Side-chain replacements in a minibinder against a DUF371 protein

The target is a DUF371 domain-containing protein from the TACK group.

Target sequence: MIVYEEVEAHGHPNIQAKHRTTIEITKDEEVTLRGDCIIGVKANKSVYDLSDSFKNSLKTDYSILVIVLETNNYREIILAQGSCNLVLGDNRRIIIRKSNYIEPATIGIKANKAAHDLDRKLVKELKDPGTILKIKLYVINSLELDKLVEFYT

Starting binder sequence: EEEEEEEKEKERMRKFKKMFNEFLKKNNLHKYFSDEATSLIVRYIYVHDTDDDDDDDDEVVKTFEKLVQQ

Predicted structure:
């Protein structure tokens, strides 16, 4: 079973996308140079705004989160895991992490990419406030995955 | 040109599938996904992401949903 969410955010001149372990999308309109994990601002959704179906699917171990980032000319695909320990309560942000650290904005852990791993050409487009960043989120969580773990463990 | 674009799409799907398999292996999940299931997952996401109205793509989505629910 795959559950889908879409988030839309915008570029900003101060987006650097240099953080080595974290990606953040925020409803906030401003970015300082210290916000080097932020890749999109003025988001139309935070974690709080995601559907219950999506959140419930993420709150299982072995769930896989596929994140597709799309600008005018570039696309990036990021993979992460959900967790039964996710909080999913933040009302301003969405965060993906390479580590397993969880805070209320975290929707994915053990990610294969963070902000610094993104294509620099995509990041360059994100420095333009007129750029729309489309964030497509797919959660893969099924009874088949849980059954396979139980059967072969 | 249409054939060339179609071949580029297939190459993008192969690259995504490779990345997906590497992620599974790194996180010790690779044994829980058959190659067929992985291919359907990749095709499902790619079809959904491109917003293509092809009828063959609808059949891929239906096949994937059946496989996942087994």

All structures and outcomes here are computed predictions, with nothing measured at the bench.

Round 1 makes Phe23Leu+Asp49Ala in the starting binder, the first parent. Phe23, in helix 1, rests on target Ile64, Leu79, Ala80 and Gln81, while Asp49, in helix 2, forms salt bridges with target Arg75 and Lys136 near the like-charged Glu70. With this pair, the binder ends up binding worse in the prediction. No reliable pose emerges, so the loss cannot be traced to either replacement.

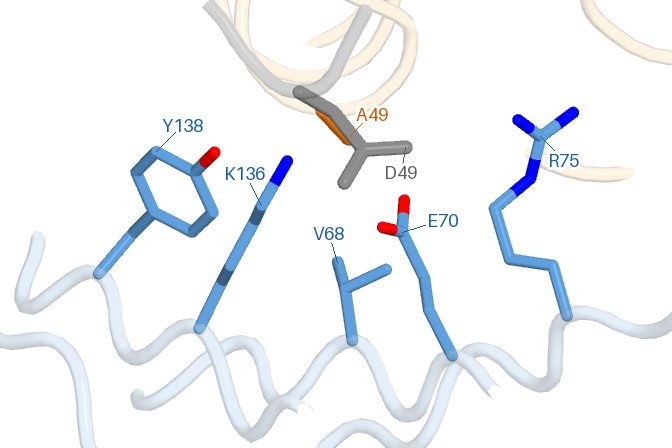
Binder Asp49Ala near target Glu70, Arg75 and Lys136, with the old side chain gray, the new one orange and target residues blue. The close-ups each come from a single predicted structure, whose polar contacts are dashed; a bond that most other predictions lack is treated as absent in the text.

Round 2 tries Phe23Met+Leu29Ile+His48Tyr. Phe23 sits as before, loop residue Leu29 touches target Tyr62, Ile64 and Gln81, and His48 in helix 2 lies against target Tyr4 and hydrogen-bonds to Tyr138. Predicted affinity decreases relative to the parent. The binder's placement is again uncertain, leaving no contacts to explain the result.

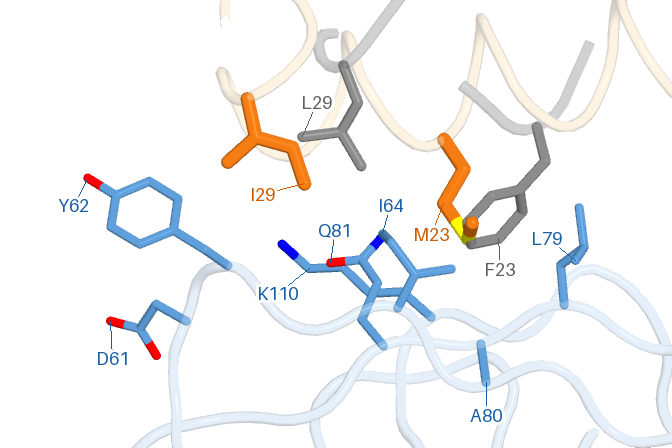
Binder Phe23Met+Leu29Ile near target Tyr62, Ile64, Leu79 and Gln81.

Round 3 is Phe23Gln+Asn27Gln, changing two helix 1 residues that both touch target Gln81. As long as this pair is included, the binder is expected to underperform the parent. This pose is also unresolved. Every variant lacking Phe23 has fared worse, which suggests that its ring matters, though it has not been replaced alone.

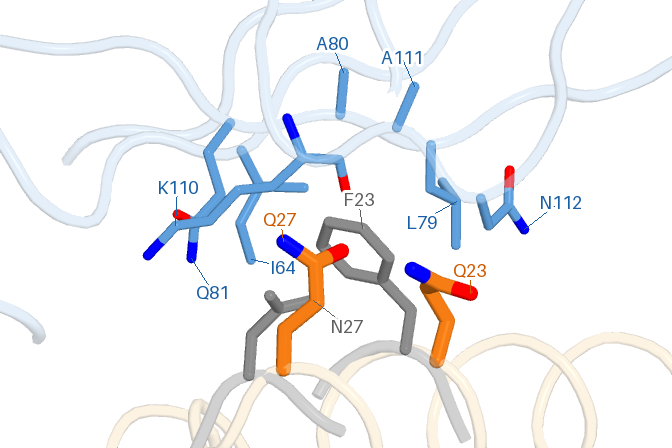
Binder Phe23Gln+Asn27Gln, overlaid on the parent's pose, near target Ile64, Leu79, Gln81 and Lys110.

Round 4 makes Val68Ile in helix 3, where the valine touches target Met1. The binder ends up with about the same predicted binding, and the parent stays. Ile68 still meets Met1, and binder Ala37 picks up target Val149, apparently to little effect.

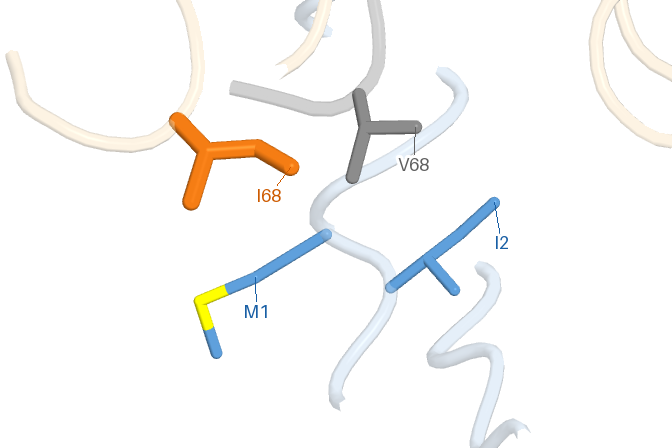
Binder Val68Ile near target Met1 and Ile2, with the parent overlaid on the variant's pose.

Round 5 makes Phe33Tyr in the loop between helices 1 and 2, where the phenylalanine lies against target Ile64, Ile140 and Leu145. Predicted affinity increases greatly, and this variant becomes the parent. Tyr33 touches target Ile64, Ile140 and Ser142 and hydrogen-bonds to the backbone of Tyr62, Ile140 and Ser142, while binder Asn27 leaves target Gln81. The added hydroxyl probably anchors the loop to backbone groups bordering the hydrophobic patch, without giving up the ring's packing.

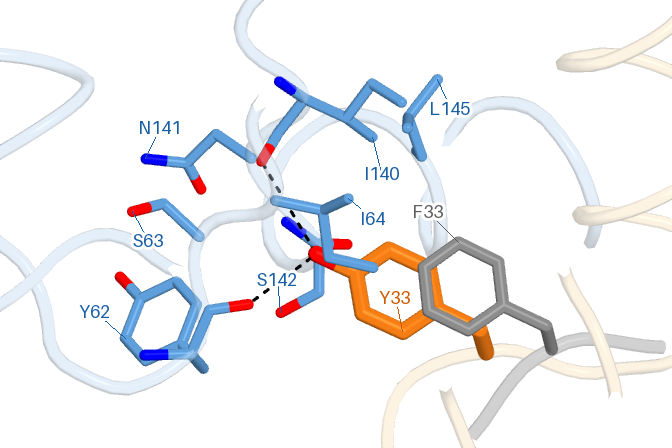
Binder Phe33Tyr among target Tyr62, Ile64, Ile140 and Ser142.

Round 6 tests Tyr33Leu+Gln70Gly, replacing that hydrogen-bonded tyrosine and the binder's terminal residue, which touches target Phe151. With both included, the binder is predicted to fall far short of the parent. Leu33 reaches only target Ser142, Gly70 has no lasting contact, and binder Phe23 loses target Ile64. Binder Asn27 and Tyr32 gain contacts, but its Arg12 comes near the like-charged target Arg75. Losing the tyrosine's ring and hydroxyl is a likely cause, although the two replacements are not separated.

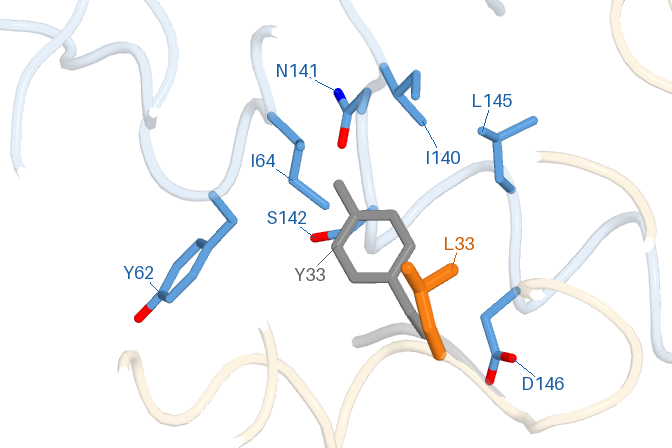
Binder Tyr33Leu among target Tyr62, Ile64, Ile140 and Ser142.

Round 7 brings Phe20Met+Gln70Arg. Phe20, in helix 1, sits on target Ile64, Leu79 and Ile140, and Gln70 on target Phe151. The binder ends up with better predicted binding, and both replacements are carried forward. Met20 keeps Ile64 and Leu79, and Arg70 finds no stable partner here. Binder Asn27 gains a hydrogen bond to the backbone of target Lys110, while binder Leu29 and Tyr33 lose some packing. A flexible methionine may let the helix settle differently, but the credit belongs to the pair.

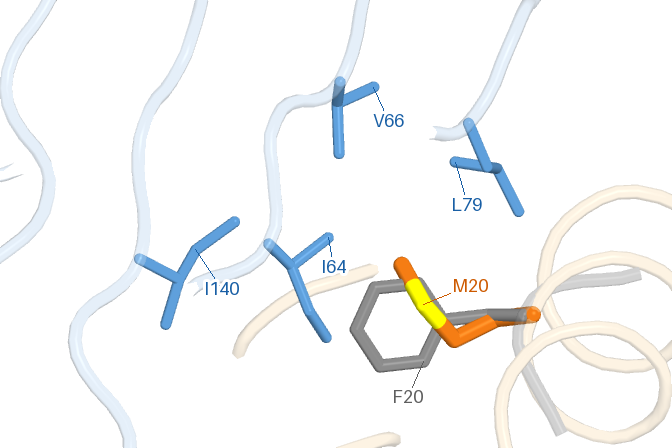
Binder Phe20Met near target Ile64, Val66, Leu79 and Ile140.

Round 8 makes Tyr32Phe at a loop position resting on target Tyr62. Computed affinity roughly matches that of the parent, which is retained. Phe32 keeps the contact, so this hydroxyl seems dispensable. The bond from binder Asn27 to target Lys110 disappears at no evident cost.

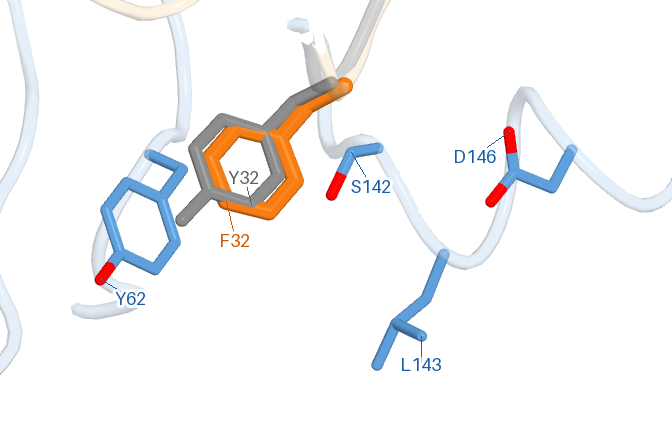
Binder Tyr32Phe near target Tyr62, Ser142 and Leu143.

Round 9 makes Ile45Trp in helix 2, where the isoleucine fits against target Val66 and Tyr138. As long as Trp45 is present, the binder is expected to underperform the parent by a wide margin. The indole keeps both contacts and adds target Val68 and Ile77, but binder His48 loses its hydrogen bond to target Tyr138. The larger ring probably disturbs the surrounding fit despite touching more of the target.

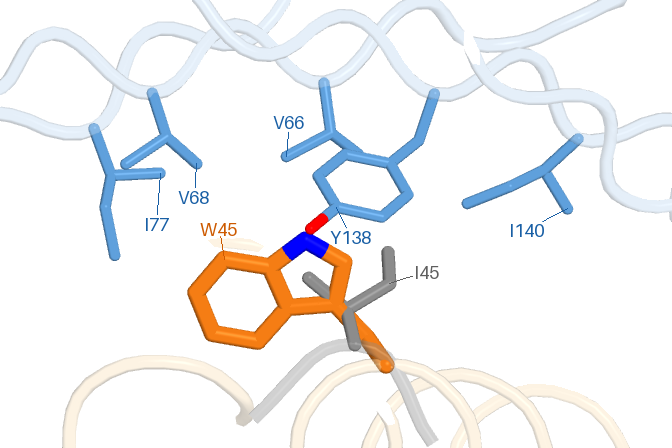
Binder Ile45Trp among target Val66, Val68, Ile77 and Tyr138.

Round 10 makes Val60Phe in helix 3, where the valine has no consistent target contact. The binder ends up binding better in the prediction and becomes the parent. Phe60 reaches target Tyr152, binder Leu40 and Phe64 now meet target Leu148, and binder Thr63 meets target Phe151. The ring appears to bridge a gap, extending the hydrophobic interface along the target's C-terminal helix.

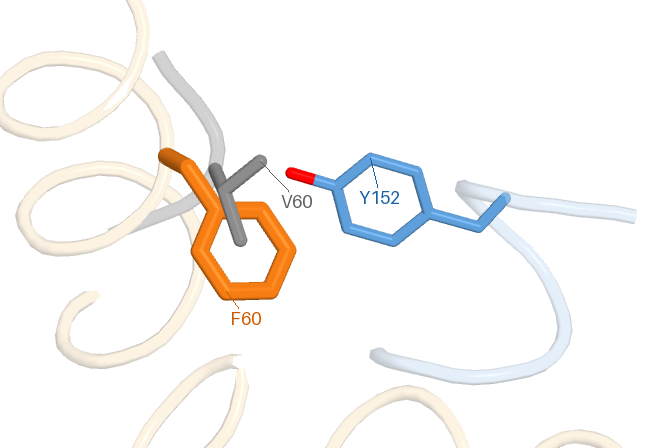
Binder Val60Phe beside target Tyr152.

Round 11 makes Glu22Asp at a helix 1 position that does not engage the target. Predicted affinity is about level with the parent, and the replacement is dropped. Asp22 also has no partner, so shortening the acid presumably leaves the interface alone.

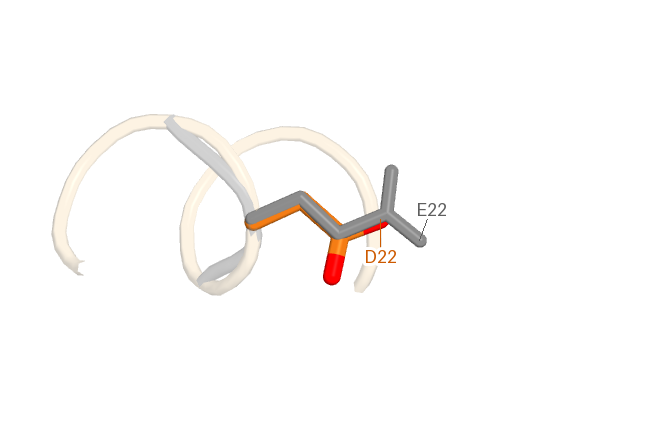
Binder Glu22Asp, with no target residue near enough to draw.

Round 12 combines Ile41Glu+Phe60Tyr. Ile41, in helix 2, touches target Ile140 and Leu145, and Phe60 touches target Tyr152. With these included, the binder is predicted to trail far behind the parent. Glu41 lies among target Ile2, Ile140 and Leu145, while Tyr60 stays on Tyr152, joined by binder Leu67. Binder Leu40 and Asp49 lose their packing with target Leu148 and Arg75, respectively. Stripping water from a carboxylate among hydrophobic side chains is a plausible penalty, though Tyr60 may contribute.

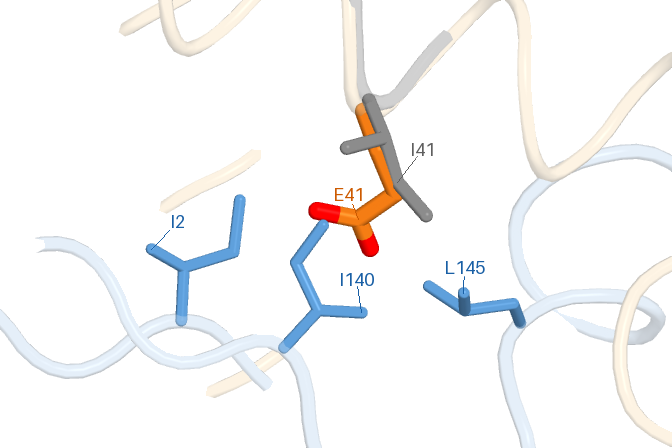
Binder Ile41Glu among target Ile2, Ile140 and Leu145.

Round 13 makes Ile45Ala, again at the position facing target Val66 and Tyr138. The binder ends up with far worse predicted binding than the parent. Ala45 holds neither contact and probably leaves a cavity. Taken with the tryptophan result, this points to a site suited to a medium-sized hydrophobic side chain.

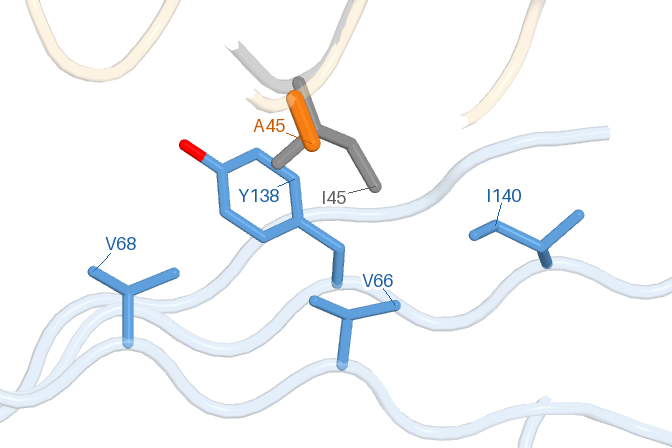
Binder Ile45Ala near target Val66, Val68 and Tyr138.

Round 14 makes Asn27Arg, where the asparagine leans on target Lys110 and hydrogen-bonds to its backbone. Modelled affinity is about unchanged, and the parent stands. Arg27 bonds to the same residue's backbone, suggesting that either polar side chain serves.

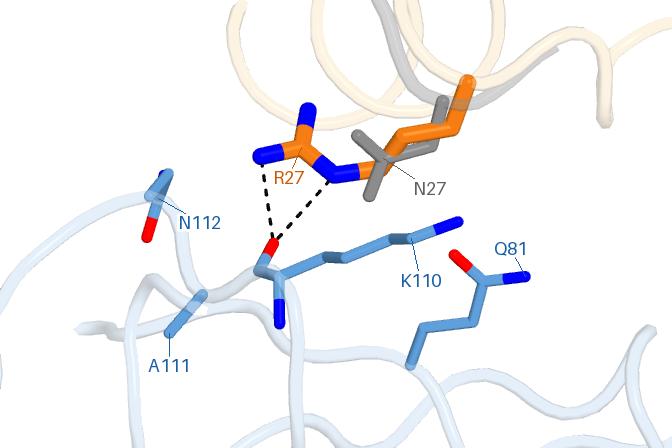
Binder Asn27Arg near target Gln81, Lys110 and Asn112.

Round 15 introduces Glu36Lys+Asp49Ser+Asp52Ser. Glu36, in helix 2, touches target Val149 and Thr153, Asp49 still pairs with target Arg75 and Lys136 near Glu70, and loop residue Asp52 has no regular partner. As long as all three replacements are included, the binder is expected to outbind the parent, and they are kept. Lys36 lies along target Val149 and Tyr152 and hydrogen-bonds to the latter's backbone. Ser49 touches target Val68 and Tyr138, and its backbone hydrogen-bonds to target Arg75, Lys136 and Tyr138. The new bonds and relief of repulsion from Glu70 may outweigh the lost salt bridges, but no single replacement can be credited.

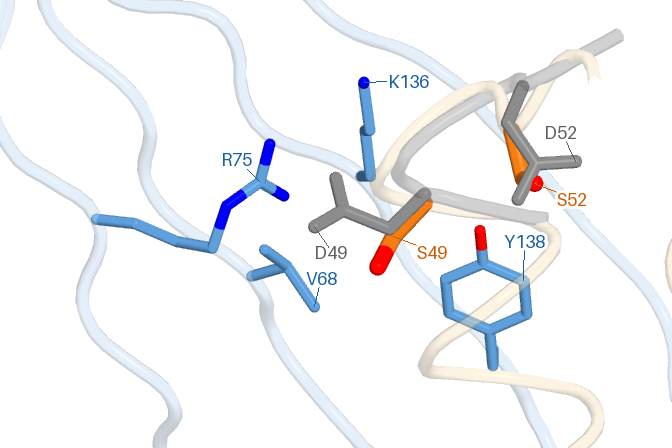
Binder Asp49Ser+Asp52Ser with target Val68, Arg75, Lys136 and Tyr138.

Round 16 tries Phe16Met+Tyr44Arg. Phe16, in helix 1, rests on target Ile77, and Tyr44, in helix 2, on target Ile2 and Tyr138. The binder ends up with weaker predicted binding than the parent. Met16 keeps Ile77, but Arg44 keeps only Ile2. Binder Asn27 loses its bond to target Lys110, and binder Lys36 comes off target Tyr152. One or both rings may help to seat the helices.

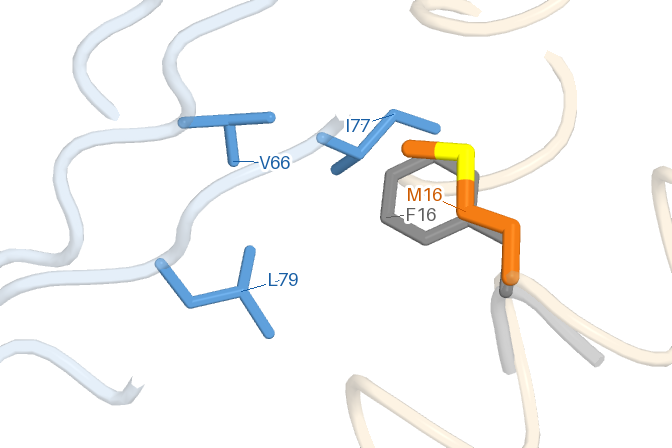
Binder Phe16Met near target Val66, Ile77 and Leu79.

The best design is the round 15 variant, predicted to bind far better than the start. It carries Phe20Met+Phe33Tyr+Glu36Lys+Asp49Ser+Asp52Ser+Val60Phe+Gln70Arg, and in its confidently modelled interface Arg70 now touches target Met1 and Val3.

Final binder sequence: EEEEEEEKEKERMRKFKKMMNEFLKKNNLHKYYSDKATSLIVRYIYVHSTDSDDDDDDEFVKTFEKLVQR

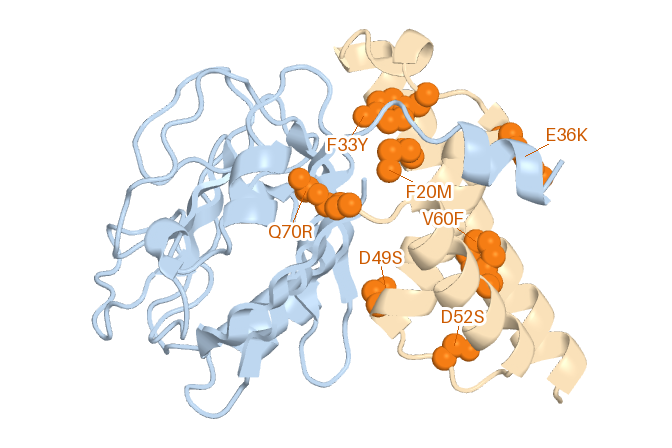
The final complex, with the target pale blue, the binder pale orange and side chains that differ from the start as orange spheres.

The predictions favor a binder that covers the target's hydrophobic strand residues Ile64, Val66, Ile77, Leu79, Tyr138 and Ile140 and extends onto its helix at Leu148, Phe151 and Tyr152. The clearest preferences on the binder are tyrosine at 33, to pack while bonding to the target backbone, a medium-sized hydrophobic residue such as isoleucine at 45, and phenylalanine at 60, to reach target Tyr152. Combined replacements give less certain support for aromatic rings at binder positions 16, 23 and 44, methionine at 20, isoleucine at 41, and Lys36 together with Ser49 and Ser52. Binder positions 22, 27, 32 and 68 tolerate the single replacements tried. The predictions argue against a tiny or very bulky side chain at 45 and, more tentatively, against a charge at 41 or the loss of the ring at 23 or 33.